# Tuning a nanobody against a tRNA-uridine aminocarboxypropyltransferase

The starting design is a 123-residue nanobody that sits on its target, a tRNA-uridine aminocarboxypropyltransferase from Oceanospirillaceae, mainly through CDR3. All structures and binding effects here are computed, not measured.

Target sequence: MADQYCQSCGLAQAWCCCELITNEHTRLEFALLLHENEPARPTTTSKIIQKVLPRTTSYIWQRKEPPQQLIERISAPETNAWLLFPADREDLIPRSQAFRPTKEGQKPLIIVPDGTWKEVRKIIRKSPWLDHLPLLAFDPSTPSRYDLRRNPDADHLCTAETVAELLKLNGEEQQASSLNEALDLFIERYKASKLN

Starting nanobody: QVQLQESGGGLVQAGGSLRVSCAASGRTSSNYAMAWFRQAPGKEREFLAAMYSSGITYYGDSVRGRFTISRDYAKNSVDLQLDGLRPEDTAVYYCAASVFIAALQSAEGQAYWGQGTQVTVSS

Predicted complex (target, then binder):
């Protein structure tokens, strides 16, 4: 009974899609900064990101216990860290920067906050160790094809979709395509599992 | 994901007007912020105008109120109205799209791009 769900993709075992998902090497490395409520959500796409993109590490964000390992990575002089930020219209444009993954002597690391809109804004507002990072600001009013509107997190762009767009922007088109295909498969299987 | 096709270029007399259009396919145009650039012979691509999905518009300094970006919902396109054209406006006009805001304010190529449409202004 406890193992009725796949630990890797989060679907019920009968609907598991893991054998159909291809791992992809990426030039970009990702750090998923998960709100403490996100891992338990059945519609989270962070597991799909990690399954497709092995150069991905997850960290749990808690307001009073920030992830020290990630803070140390961001502070390292060899790290070119960028924050993926859902920018609304109030103060977004002056803070946005064109993506520059290549810097002499450094390796790019993309910090990807994950949670509801409210949760992501709270992570950013309550994490001063993120304030110095250049921002990859995306337009949060972009409609999501990830159409699980009945879950509590349905009012923001799907995290996996945003990661796929960044990969495509960086010329990693095959990797973006594989992530989008895995996301489509997950959505199909999730919906099918709810009908039974 | 998105394919862009520009149209509406051509030859026009100085002082005249022209409308260039950018049709997006794949995802709807409401899914991406859209921008217009131009490239004159021997010059770098120059930012002209952007329209974000929120409806906010932003114009480059060289436009000086002569160009107007708008969305045509019937054609599902983002258009640039070019008024008061001068010979120095002669260029290939390019459409660009991205979900990332800053990618549309730089010609450094991290957006989806159309093929371009030629605008030629004779004296």
């Amino acid at each position: 009974m406890a193992d009725q769900y796949c630990q890797s993709c989060g679907l019920a075992q009968a609907w598991c899609c893991c054998e159909l998902i291809t791992n992809e090497h990426t030039r970009l490395e990702f750090a998923l900064l998960l709100h403490e409520n996100e891992p338990a959500r059945p519609t989270t796409t962070s597991k799909i990101i990690q399954k497709v993109l092995p150069r991905t590490t997850s960290y749990i964000w808690q307001r009073k216990e920030p992830p020290q390992q990630l803070i140390e990575r961001i502070s390292a002089p060899e790290t070119n860290a960028w924050l993926l930020f859902p920018a609304d219209r109030e103060d977004l444009i002056p803070r946005s920067q064109a993506f520059r993954p290549t810097k002499e002597g450094q390796k790019p690391l993309i910090i990807v906050p994950d949670g509801t809109w409210k949760e992501v804004r709270k992570i950013i507002r309550k994490s001063p160790w993120l304030d110095h990072l250049p921002l990859l600001a995306f337009d949060p009013s972009t409609p999501s094809r990830y159409d699980l509107r009945r879950n509590p997190d349905a009012d923001h762009l799907c995290t996996a979709e945003t990661v796929a767009e960044l990969l495509k922007l960086n010329g990693e088109e095959q990797q973006a395509s594989s992530l989008n295909e895995a996301l489509d498969l997950f959505i199909e299987r999730y919906k099918a599992s709810k009908l039974n | 994901q998105v394919q862009l096709q520009e149209s509406g270029g051509g030859l026009v007399q100085a002082g005249g007007s022209l409308r260039v259009s950018c049709a997006a396919s794949g995802r709807t145009s409401s899914n991406y912020a859209m921008a217009w650039f131009r490239q004159a012979p021997g010059k770098e691509r120059e930012f002209l105008a952007a329209m974000y999905s929120s409806g906010i518009t932003y114009y480059g300094d060289s436009v000086r109120g002569r160009f107007t970006i708008s969305r045509d919902y019937a054609k599902n396109s983002v258009d640039l109205q070019l008024d008061g054209l001068r010979p120095e406006d002669t260029a290939v006009y390019y459409c660009a799209a991205s979900v990332f805001i800053a990618a549309l304010q730089s010609a450094e190529g991290q957006a989806y791009w159309g093929q371009g449409t030629q605008v030629t202004v004779s004296s």

Numbering is sequential along each chain, with no antibody scheme. In the binder's CDR3, Phe100 nestles into a largely hydrophobic pocket, while its neighbours Val99 and Ile101 form backbone-to-backbone hydrogen bonds with target Asp139 and Ala137, along the edge of a strand. In CDR2, Ser53 hydrogen bonds to target Asp139 and Ser141, and Tyr52 leans on target Ile93. Binder Tyr32 and Tyr112 both hydrogen bond to Glu165 on a target helix.

## The pocket and the CDR3 loop

Trial 1 is F100H, replacing a ring that lies against target Leu84, Phe138, Thr162, Glu165, Leu166 and Leu169. With this variant, binding is expected to decrease relative to the starting design. No reliable bound arrangement emerges. Histidine is smaller and more polar than phenylalanine, so it probably suits the leucine-rich lining poorly.

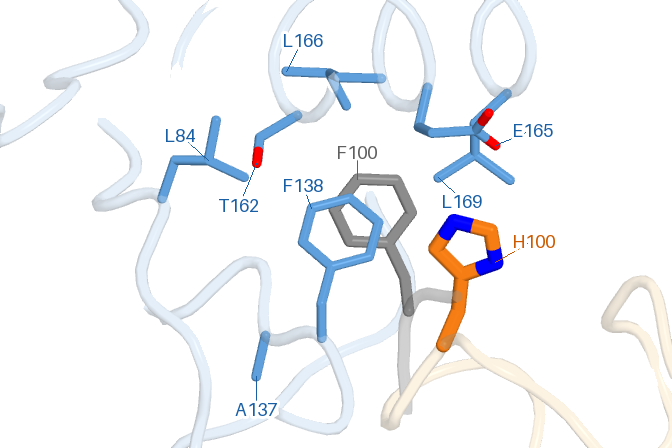
F100H, with the old side chain in gray, the new one in orange, and target residues including Leu84, Phe138, Leu166 and Leu169 in blue. Only one of the repeated predictions is pictured each time, with dashes for its possible hydrogen bonds; only those that persist from model to model count as bonds in the text.

Trial 2 is A103G, at a position that only grazes target Leu169. Predicted affinity comes out higher, and this variant becomes the current lead. Gly103 itself just brushes target Ala98, but its surroundings adjust. Binder Phe100 picks up target Leu136, binder Tyr112 settles against target Glu165, and binder Ala111 replaces Gln110 against target Leu169. Glycine's backbone freedom may let the loop seat better.

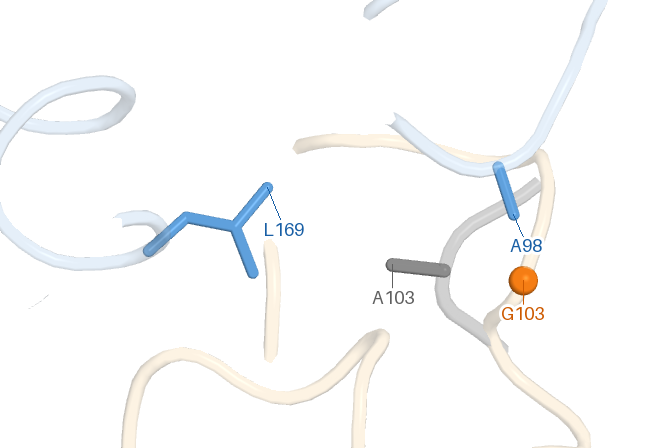
A103G, shown with target Ala98 and Leu169.

Trial 3 is L104G, removing a side chain with no consistent target contact. The binder is expected to bind less tightly than the current lead, and its placement becomes uncertain. Interface contacts don't explain this. The leucine may support the loop's own shape, or two glycines in a row may leave it too flexible.

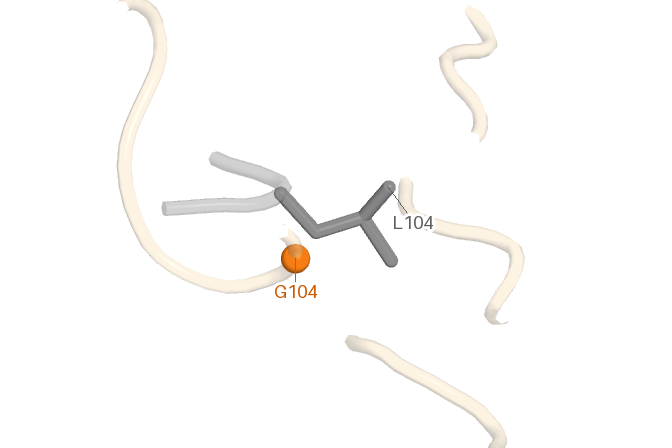
L104G, with no target residue near enough to be drawn.

## The strand edge and its surroundings

Trial 4 pairs S53R with G109N. Binder Ser53 hydrogen bonds to target Asp139, and Gly109 lies at the fringe of target Leu169. Binding is expected to fall relative to the current lead. Arg53 rests against Asp139 without that hydrogen bond, while Asn109 meets target Ala98 and bonds to the backbone of target Phe99. Binder Ser54 gains a hydrogen bond to target Glu90, but binder Phe100 loses target Leu136. The added contacts may come at the expense of pocket fit, though neither substitution can be singled out.

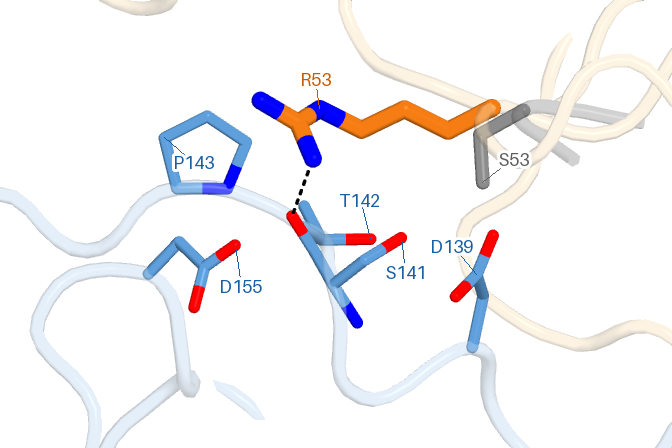
S53R, shown with target Asp139, Ser141 and Thr142.

Trial 5 is I101L. The isoleucine lies against target Ala137 and pairs with its backbone. Computed affinity turns out lower. Leu101 keeps both interactions and also reaches target Ile93 and Asp139, while binder Ala111 moves from target Leu169 to Lys168. Extra contact alone evidently does not predict a gain. Isoleucine's beta-branched side chain favors an extended backbone, which may suit this strand pairing better.

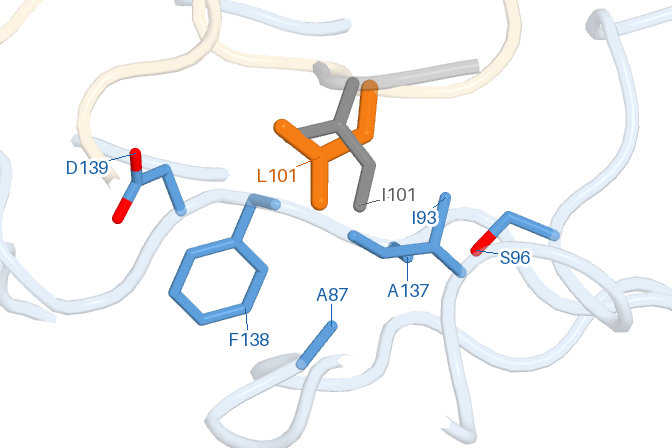
I101L, shown with target Ile93, Ala137 and Asp139.

## The helix flanking the pocket

Trial 6 combines F100V and A111I. In the current lead, Phe100 touches target Leu84, Leu136, Phe138, Glu165, Leu166 and Leu169, and Ala111 also rests on Leu169. The binder is expected to bind far less tightly, and no dependable pose is found. Valine is probably too short to fill the pocket, although crowding by Ile111 could contribute.

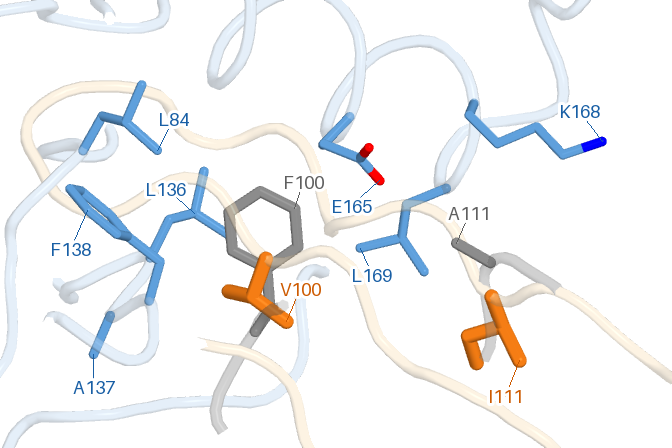
F100V and A111I laid onto the earlier design's pose, with target Leu84, Leu136, Phe138 and Leu169.

Trial 7 is T28D in CDR1, where the threonine makes only glancing contact with target Pro143. Binding is expected to drop sharply relative to the current lead. The variant cannot be placed with confidence, and so light an original contact hardly accounts for that. One possibility is repulsion between the new carboxylate and nearby target Glu161 and Glu165.

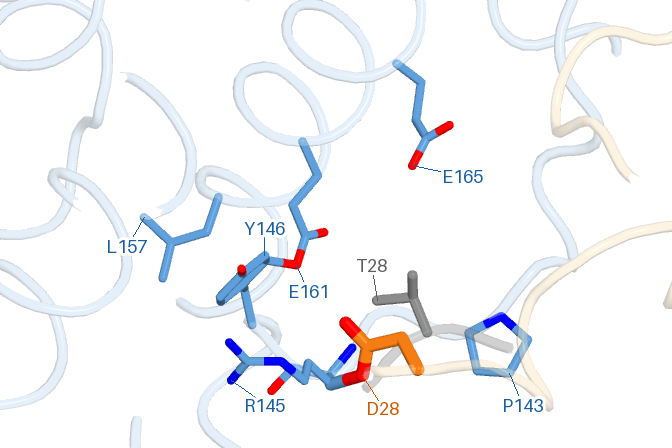
T28D, shown with target Pro143, Arg145, Glu161 and Glu165.

## Around the rim and inside the pocket

Trial 8 brings A102S together with G109F. Binder Ala102 sits against target Ser96 and Gln97, while Gly109 skims target Leu169. Predicted affinity is lower. Ser102 contacts target Gln97 and Leu136 and hydrogen bonds to the backbone of target Leu135 and Ala137, but Phe109 finds no lasting partner. The pose shifts, giving binder Glu108 a salt bridge to target Arg100 and separating binder Tyr32 from target Glu165. A bulky ring in place of glycine could distort the loop, but this trial cannot separate the two substitutions.

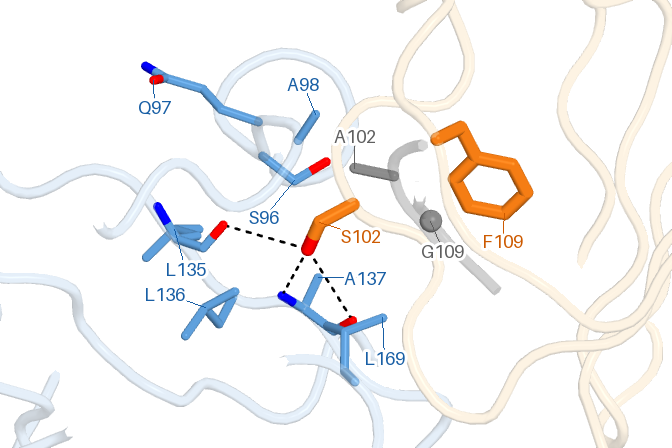
A102S and G109F, shown with target Ser96, Gln97, Leu135, Ala137 and Leu169.

Trial 9 is S30R plus S53R. Binder Ser30 lightly touches target Pro143, and Ser53 has its hydrogen bond to target Asp139. The variant is expected to bind about as tightly as the current lead, which stays in place. Arg30 makes no persistent contact, and Arg53 lies against target Thr142. Neither forms a salt bridge, which may be why the added charge brings no net benefit.

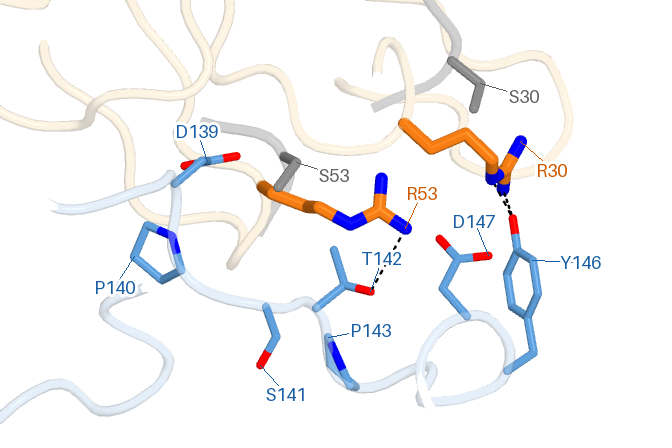
S30R and S53R, shown with target Asp139, Thr142 and Pro143.

Trial 10 combines R27T with F100H. Binder Arg27 forms a salt bridge with target Asp184, though it also lies near the like-charged target Arg145, and Phe100 fills the pocket. Binding is expected to decrease greatly, with no well-defined complex. Histidine is already predicted to be unfavorable here from trial 1. Losing the salt bridge may add to the damage, but R27T is not tested alone.

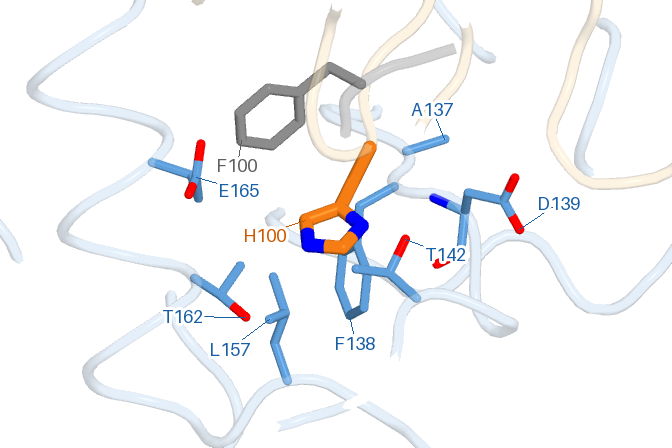
F100H laid onto the earlier design's pose, with target Phe138, Thr162 and Glu165.

Trial 11 is G103Q with A111V. Binder Gly103 just reaches target Ala98, and Ala111 rests on target Leu169. Modelled affinity is essentially unchanged, so neither substitution is kept. Gln103 now lies against both Ala98 and Leu169, while Val111 has no stable contact and binder Tyr112 loses its packing against target Glu165 and Lys168. The gains and losses plausibly cancel. Position 103 can apparently take a larger side chain, at least in this pairing.

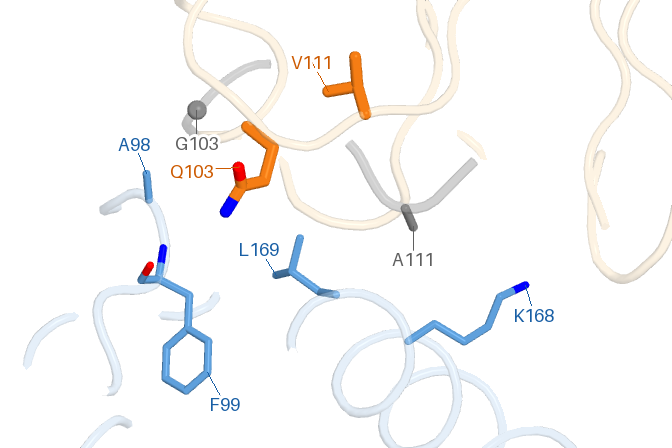
G103Q and A111V, shown with target Ala98, Phe99, Lys168 and Leu169.

## CDR2 and target Asp139

Trial 12 pairs Y52R with S53R. In the current lead, Tyr52 has no consistent target contact, and Ser53 hydrogen bonds to target Asp139. The binder is expected to bind more tightly, and both substitutions join A103G in the current lead. Arg52 lies against Asp139 and forms a salt bridge with it. Arg53 bonds to Asp139 through its own backbone, contacts that residue and target Ser141, and hydrogen bonds to the backbone of target Pro140.

S53R brings no predicted gain with its partners in trials 4 and 9, so the Arg52 salt bridge is a plausible difference. Still, Y52R is never tried alone, and the credit belongs to the pair.

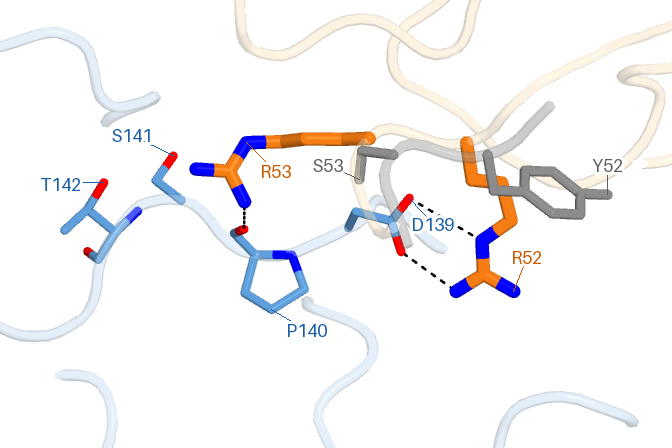
Y52R and S53R, shown with target Asp139, Pro140, Ser141 and Thr142.

## CDR3 along the strand and beside it

Trial 13 is A102S alone, replacing the alanine that sits against target Ser96 and Gln97. Binding is expected to increase relative to the current lead, and the serine is carried forward. Ser102 hydrogen bonds to the backbone of target Leu135 and Ala137. Elsewhere, binder Arg27 loses a salt bridge to target Glu161, and binder Arg53 loses its backbone bond to target Asp139.

A small hydroxyl that satisfies exposed backbone groups on the strand seems to outweigh those losses. This casts suspicion on G109F in trial 8, although CDR2 also differs between the two backgrounds.

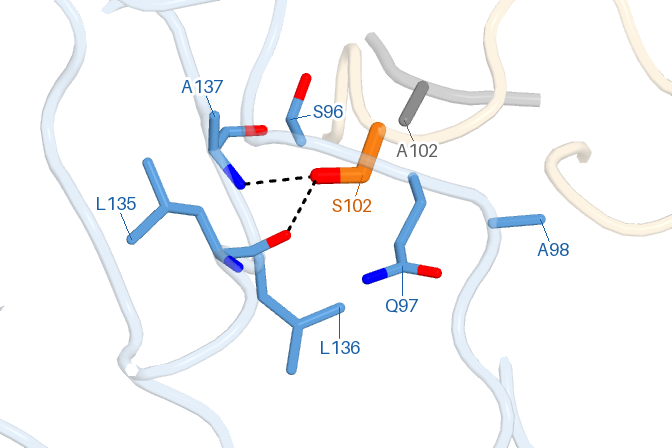
A102S, shown with target Ser96, Gln97, Leu135 and Ala137.

Trial 14 combines Y58H and F100T. Binder Tyr58 only brushes target Ile93, whereas Phe100 is surrounded by target Leu84, Leu136, Phe138, Thr162, Glu165 and Leu166. Predicted affinity turns out much lower, and no trustworthy pose remains. A small, polar threonine in the pocket is the likelier cause, in line with the other replacements there, but an effect of His58 cannot be excluded.

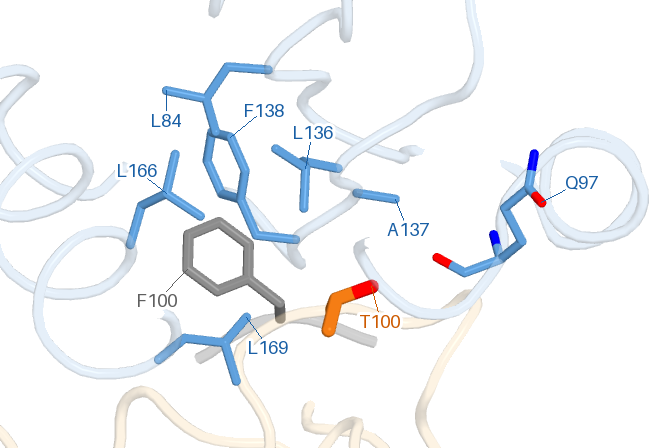
F100T laid onto the earlier design's pose, with target Leu84, Leu136, Phe138 and Leu166.

Trial 15 is S106A, at a serine in marginal contact with target Ala98. The binder is expected to bind much less tightly. Ala106 has no regular target partner. Binder Tyr32 regains target Glu165 and binder Phe100 regains target Leu169, but in CDR1, Thr28 comes away from target Leu157 and Glu161, and Asn31 from Leu157. The local contact doesn't explain so large an effect. The hydroxyl may help shape CDR3 and thereby set how CDR1 meets the target.

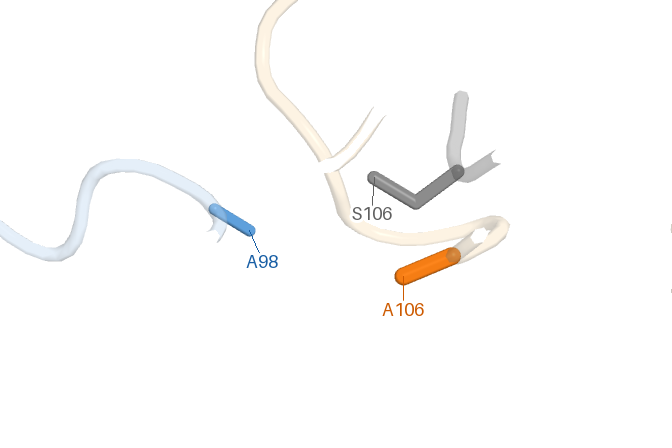
S106A, shown with target Ala98.

## The whole interface

The best design overall comes from trial 13. It carries Y52R, S53R, A102S and A103G, and is predicted to bind far better than the start, with a confidently modelled interface.

Final nanobody: QVQLQESGGGLVQAGGSLRVSCAASGRTSSNYAMAWFRQAPGKEREFLAAMRRSGITYYGDSVRGRFTISRDYAKNSVDLQLDGLRPEDTAVYYCAASVFISGLQSAEGQAYWGQGTQVTVSS

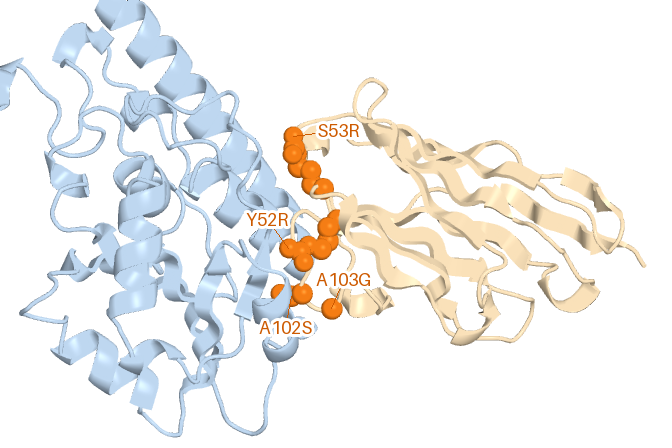
The final complex, with the target in pale blue, the binder in pale orange and the side chains that differ from the start as orange spheres.

Above all, the predictions favor phenylalanine at binder position 100, filling the pocket around target Leu84, Leu136, Phe138 and Leu166. Beside it, they prefer isoleucine to leucine at 101 for pairing with target Ala137, serine at 102 for bonding to the strand's backbone, and glycine over alanine at 103. In CDR2 they favor arginines at 52 and 53 together, with Arg52 matched to target Asp139. Binder Arg27, facing target Asp184, and binder Thr28 and Tyr112, hydrogen bonding to target Glu165, complete the modelled grip.

The same predictions argue against smaller or more polar residues at binder position 100 and against negative charge at 28. Replacing binder Gly109 also looks risky, though it is tested only in pairs. Binder Leu104 and Ser106 are best kept as well: they make little or no contact with the target, yet trimming either lowers predicted binding.